# Editing an antibody Fv against a Bacteroidales thioredoxin

The starting design is an antibody Fv whose heavy chain (HC) and light chain (LC) sit side by side on a thioredoxin from Bacteroidales. All structures and outcomes here are computed predictions rather than measurements, and real binding may differ.

Target sequence: MAKVITDSSFTSELNENKVMVVEIGAPGCGPCKALSKTLEEIEPSFAEKVAFFNGDMGSGDVDDLCMEYRVMSAPTLLFFKDGELSEKMTGAVKKEQIEQKLNSLIG

Starting design: VH: EVQLVESGGGLVKPGGSLKLSCAASGFTFSDYRMSWVRQTPEKRLEWVAMITKYRGLQYYPDSVKGRFTISRDNAKNTLYLQMSSLRSEDTAMYYCARGKGPQGTDYWGQGTLVTVSA VL: DIQMTQSPASQSASLGESVTITCLASQTIFKALAWYQQKPGKSPQLLIYAADNLADGVPSRFSGSGSGTKFSFKISSLQAEDFVSYYCQQMLIYPSTFGGGTKLEIK

In silico complex, binder last:
Amino acid sequence: MAKVITDSSFTSELNENKVMVVEIGAPGCGPCKALSKTLEEIEPSFAEKVAFFNGDMGSGDVDDLCMEYRVMSAPTLLFFKDGELSEKMTGAVKKEQIEQKLNSLIG
Amino acid sequence: EVQLVESGGGLVKPGGSLKLSCAASGFTFSDYRMSWVRQTPEKRLEWVAMITKYRGLQYYPDSVKGRFTISRDNAKNTLYLQMSSLRSEDTAMYYCARGKGPQGTDYWGQGTLVTVSA
Amino acid sequence: DIQMTQSPASQSASLGESVTITCLASQTIFKALAWYQQKPGKSPQLLIYAADNLADGVPSRFSGSGSGTKFSFKISSLQAEDFVSYYCQQMLIYPSTFGGGTKLEIK
């Protein structure tokens, strides 16, 4: 189950997690719900090495994050390693793409 | 009661500068993103600046980027818009607006008129 | 940037009739849409948020619907104070853009 991330928690989580993934969704976003389900299926295999978070664009609580990483659509996945953005994926992202990226980051 | 009161508008020549202020009351100002929205003489609404609540990051559309600067003073509950290199197409009523996520812009001030004319 | 196309630009109607105003988004905004009323000489006021939720204190004769790219705003049983201007706004990404407005005039 992904934890909620906000602008106030982002820096601390980024510092505490060597690899982390942030899913940014939006109100009434069907594709976001589908991607969240995919991430729930993936998470058990990566939970020891990857932290999973979600945020809601337009909530007012992730405005800084969305502006800094130029999140301009939902869903958007942001992949971080060692405090730096490694990949940004938007739209209909397949399970295999996510798994490949996560394996490369934990490797 | 939420109130937003703009001031500082007036008549200015092209190339000139103005600083608008918006005094906020009736809510915890620092908890909200704030924006300036303008309405042209043709009644079109145009968002022109936003400042985030946490780090105060600023966003501008291309039409005003480099000429307008939004800022906030949370201790004084005041939002500002510094306008420079003004053009005739900047003539508009300027509104201070409070944003609350997907709930939209839930409170607007009464506006302050900026007229840019030779 | 997301363009919002609002139609009609003006509409005549009689007291007691119903009217529908539309906004089209150039790309999906899911349900991140707000509707505003503006009386002459006054600032806009929020009527509907997240496409179909009435703001506090808004009469039930106002309603909104839609998701994705097509949105409708309806006023049932028009009253004299309703013959003013209406705007939509997408609330998904910056720059947050408005429709061109609809002026409703009494026939």

Residues are numbered sequentially along each chain, not by an antibody scheme. The HC faces an acidic, largely helical patch. HC R33 forms a salt bridge with target D63, HC K53 with target D61, and HC R55 with target D64 and E68, while HC M50, T52, L57 and Y59 gather around target M67. The LC covers neighboring loops, including target A26 to C29, M57, M72 and A74.

Each candidate is made from, and compared with, the best design so far, called the parent sequence.

## HC Y54W

HC Y54, in CDR-H2, rests against target D7 and S8. Y54W likely makes the binder neither tighter nor looser than the parent sequence, which stays. Tryptophan meets the same residues, suggesting that either aromatic ring covers this spot adequately.

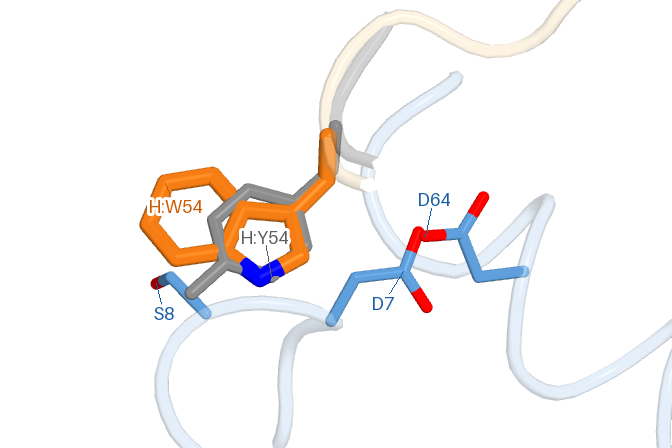
HC Y54W near target D7, S8 and D64, with the old side chain gray, the new one orange and target residues blue. Throughout, dashed lines are the polar contacts of just the one model drawn; a bond that most other predictions lack is treated as absent in the text.

## HC R55G + LC I93M

HC R55 pairs with target D64 and E68, and LC I93 lies against target M72. Predicted engagement of the target wanes sharply with R55G + I93M, and both edits are discarded. The candidate cannot be placed reliably, so its contacts are unknown. Losing arginine's salt bridges is a plausible cause, but the two edits' effects cannot be separated.

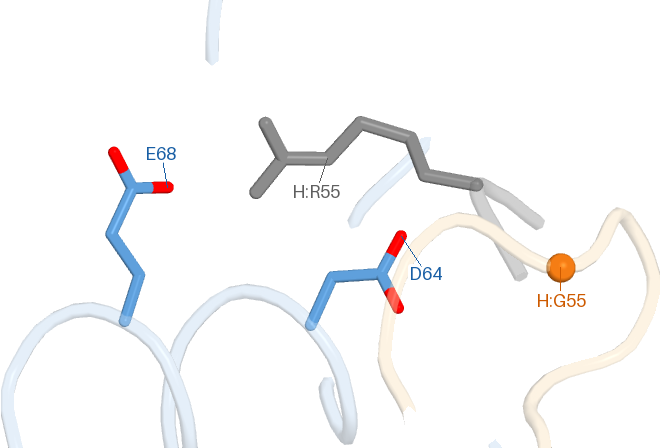
HC R55G, laid onto the pose of the parent sequence, with target D64 and E68.

## HC T52N + HC L57E

HC T52 hydrogen-bonds to target D64 and touches target D63 and M67, while HC L57 leans on target D64 and M67. Variant T52N + L57E is predicted to behave as a severely compromised binder and is dropped. No dependable binding arrangement emerges. Glutamate would replace a nonpolar contact with negative charge near target D64, which may be repulsive, though T52N could also contribute.

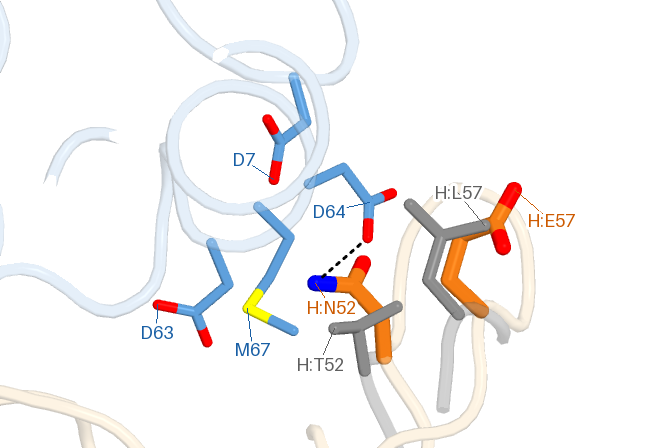
HC T52N + HC L57E with target D7, D63, D64 and M67.

## HC Q58T + LC F30Y

HC Q58 only grazes target M67, whereas LC F30, in CDR-L1, nestles against target A26, G28, C29 and A74. Should the binder carry Q58T + F30Y, its affinity is expected to hold steady, so the parent sequence stands. HC T58 remains peripheral. LC Y30 keeps most of the ring's packing, loses target A26 and hydrogen-bonds to the backbone of target A74, perhaps an even trade.

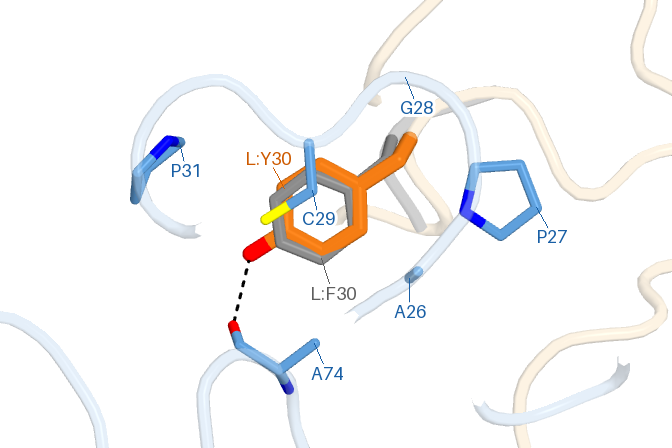
LC F30Y among target A26 to C29, P31 and A74.

## LC Y94F

LC Y94, in CDR-L3, makes only glancing contact with target D63. Y94F likely makes the Fv a tighter binder, and the edit joins the parent sequence. Phenylalanine now settles against target M67. Removing the hydroxyl probably lets the ring sit more comfortably beside this nonpolar side chain.

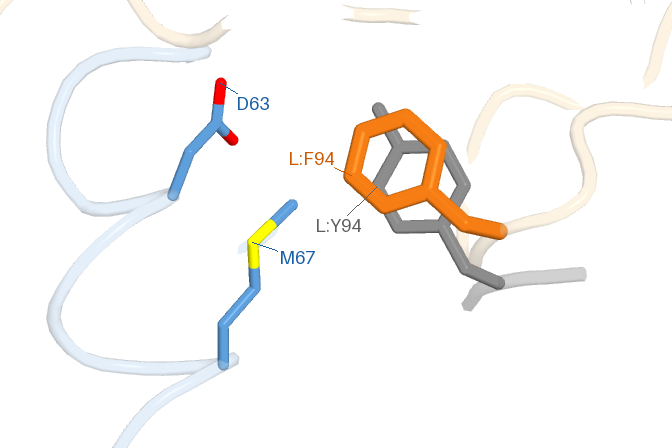
LC Y94F with target D63 and M67.

## HC G101K + LC A32L

HC G101, in CDR-H3, skims target G58, S59 and G60, and LC A32 touches target P27. Modelled engagement of the target intensifies with G101K + A32L, and both edits are carried forward.

HC K101 lies along the same loop, hydrogen-bonds to the backbone of target M57 and forms a salt bridge with target D63. LC L32 reaches target G58. Elsewhere, LC Q27 gains a hydrogen bond to the backbone of target M72, and LC F94 picks up contact with target D63 as HC T52 loses it. Charge pairing and fuller packing may both help, but this candidate cannot apportion the gain.

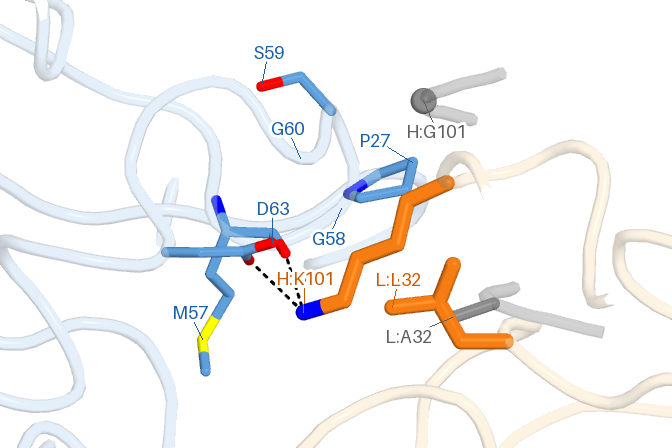
HC G101K + LC A32L with target P27, M57 to G60 and D63.

## HC K101Y

HC K101 links the backbone of target M57 with the carboxylate of target D63. Variant K101Y is predicted to behave as a compromised binder, so lysine stays. Tyrosine still covers target G58 and S59 but makes neither polar interaction, and the recently gained contacts of LC Q27 and F94 disappear. Bulk alone apparently cannot replace the charged amine.

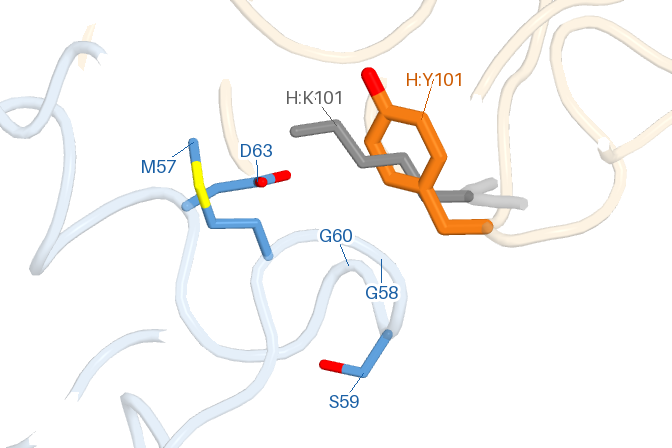
HC K101Y beside target M57 to G60 and D63.

## LC K31L

LC K31 contacts target P27 and G28 in the starting design but has no consistent partner in the current parent sequence. Should the binder carry K31L, its affinity is expected to rise, and this candidate becomes the parent sequence. Leucine fits against target P27 and G28, although LC F94 loses contact with target D63. This uncharged stretch of loop probably suits a nonpolar side chain better than a flexible, charged one.

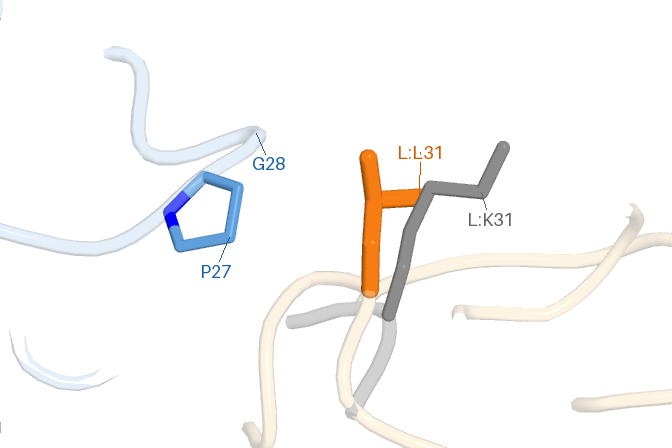
LC K31L with target P27 and G28.

## HC P102K

HC P102 now just brushes target G58. P102K likely leaves binding neither tighter nor looser and is not adopted. Lysine rests on target G58 but forms no salt bridge, which suggests that extra positive charge offers little without an acidic partner.

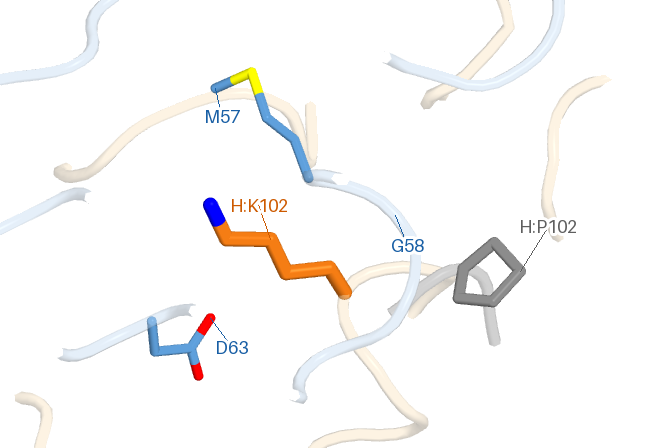
HC P102K near target M57, G58 and D63, with the earlier binder laid onto the new pose.

## LC L32N

LC L32 spans target P27 and G58, which belong to separate loops. Computed engagement of the target by the L32N variant wanes steeply, and leucine is retained. Asparagine hydrogen-bonds to the backbone of target P27 but gives up the packing on both loops. That bond seems a poor substitute for nonpolar contact, perhaps because the amide must shed water to make it.

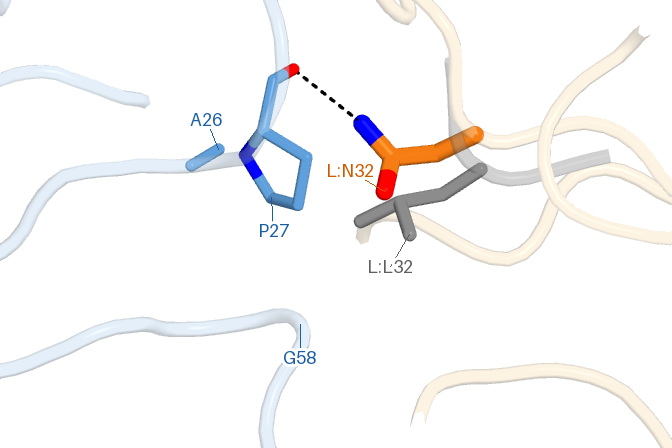
LC L32N with target A26, P27 and G58.

## LC N53E

LC N53, in CDR-L2, makes no lasting contact with the target. Variant N53E is predicted to behave as a binder equivalent to the parent sequence and is not kept. Glutamate finds no partner either, so the position probably lies too far out for its charge to matter.

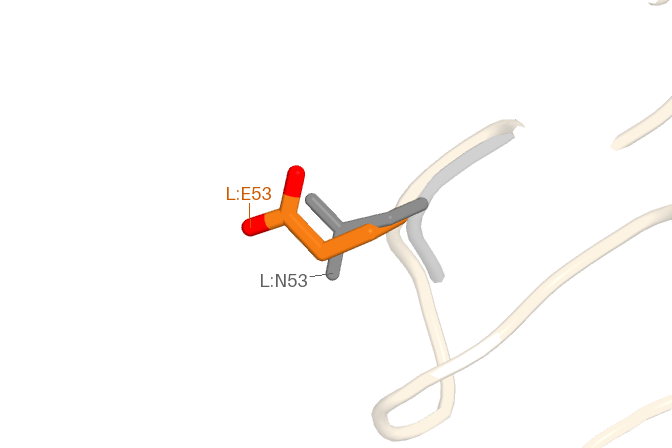
LC N53E, with no target residue close enough to be drawn.

## LC L32A

This edit returns LC L32, which presses against target P27 and G58, to its original alanine. Should the binder carry L32A, its affinity is expected to fall greatly, so leucine remains. Alanine holds no stable contact, presumably because it is too short. Since HC K101 is still present, this comparison isolates a contribution from LC L32, at least in the current parent sequence.

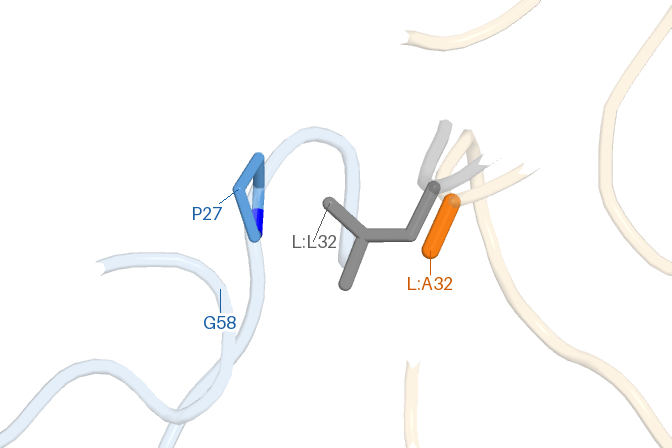
LC L32A with target P27 and G58.

## HC Q58V

HC Q58 sits at the fringe of target M67. Q58V likely makes the binder neither tighter nor looser, and the parent sequence is unchanged. Valine, like glutamine and threonine, scarcely reaches the methionine, suggesting that this side chain contributes little.

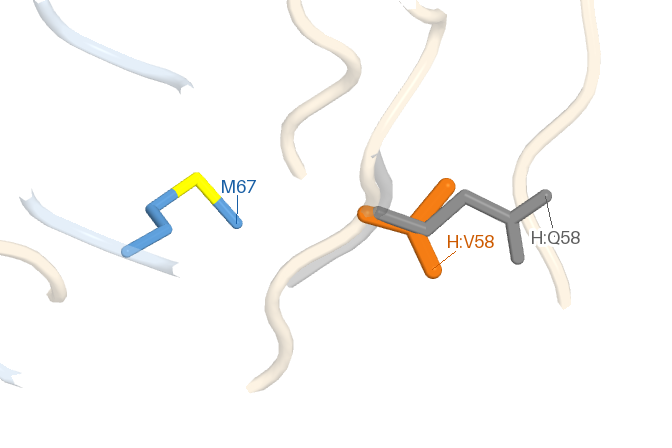
HC Q58V near target M67.

## HC K101D

HC K101 touches target G58, bonds to the backbone of target M57 and pairs with target D63. Predicted engagement of the target by the K101D variant wanes, and the edit is rejected. Aspartate keeps only the packing against target G58 and brings a like charge close to target D63. Repulsion may add to the cost, but the loss of lysine's polar interactions would explain both this result and K101Y.

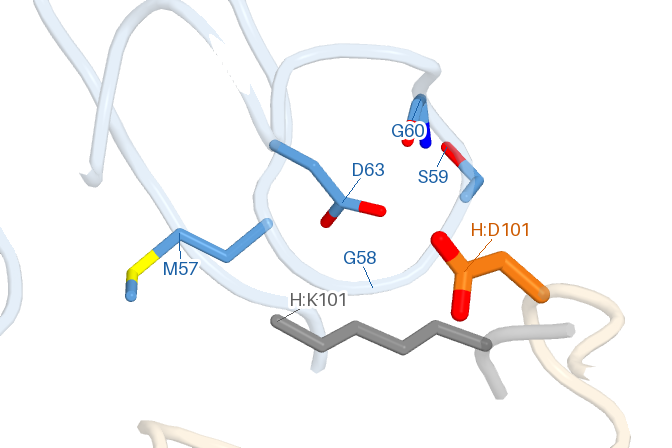
HC K101D beside target M57 to G60 and D63.

## LC F30N

The ring of LC F30 lies across target A26, C29 and A74. Variant F30N is modelled as a compromised binder, so phenylalanine stays. Asparagine reaches only target A26. Together with the tolerance of tyrosine in HC Q58T + LC F30Y, this suggests that the site needs the broad surface an aromatic ring supplies.

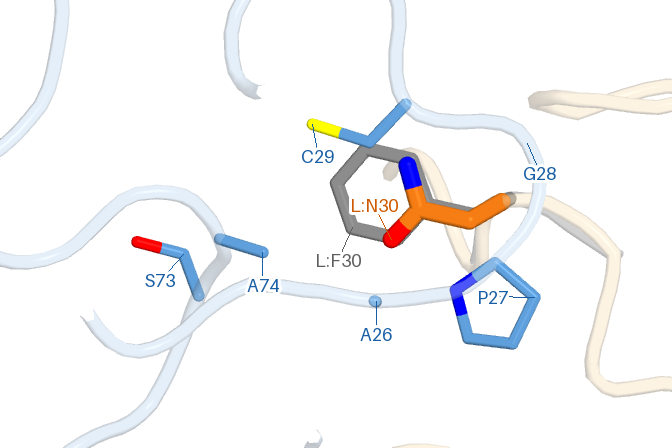
LC F30N among target A26 to C29, S73 and A74.

## The resulting design

The best design overall carries HC G101K + LC K31L + LC A32L + LC Y94F. It is predicted to bind far better than the starting design, and its interface is modelled with confidence.

Final design: VH: EVQLVESGGGLVKPGGSLKLSCAASGFTFSDYRMSWVRQTPEKRLEWVAMITKYRGLQYYPDSVKGRFTISRDNAKNTLYLQMSSLRSEDTAMYYCARGKKPQGTDYWGQGTLVTVSA VL: DIQMTQSPASQSASLGESVTITCLASQTIFLLLAWYQQKPGKSPQLLIYAADNLADGVPSRFSGSGSGTKFSFKISSLQAEDFVSYYCQQMLIFPSTFGGGTKLEIK

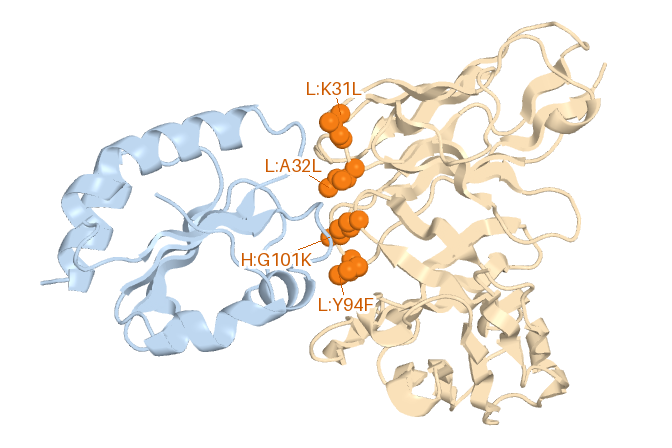
The whole final complex, with the target pale blue, the binder pale orange and side chains that differ from the start as orange spheres.

## What this target wants from a binder

On the acidic patch, the predictions favor positive side chains that each reach a carboxylate: HC R33 and K101 at target D63, HC K53 at target D61, and HC R55 at target D64 and E68. Of these, only position 101 is tested alone, and there lysine outperforms both tyrosine and aspartate. Around target M67, the favored design supplies nonpolar packing from HC M50, HC L57 and LC F94, with HC T52 also hydrogen-bonding to target D64.

On the target loops, the predictions favor substantial hydrophobic side chains in CDR-L1: an aromatic ring at LC 30 against target C29 and A74, leucine at LC 31 against target P27 and G28, and leucine at LC 32 spanning target P27 and G58.

They disfavor small or polar replacements at LC 32, asparagine at LC 30, and the pairs HC R55G + LC I93M and HC T52N + HC L57E. The edits tried at HC 54, HC 58, HC 102 and LC 53 leave predicted binding about the same.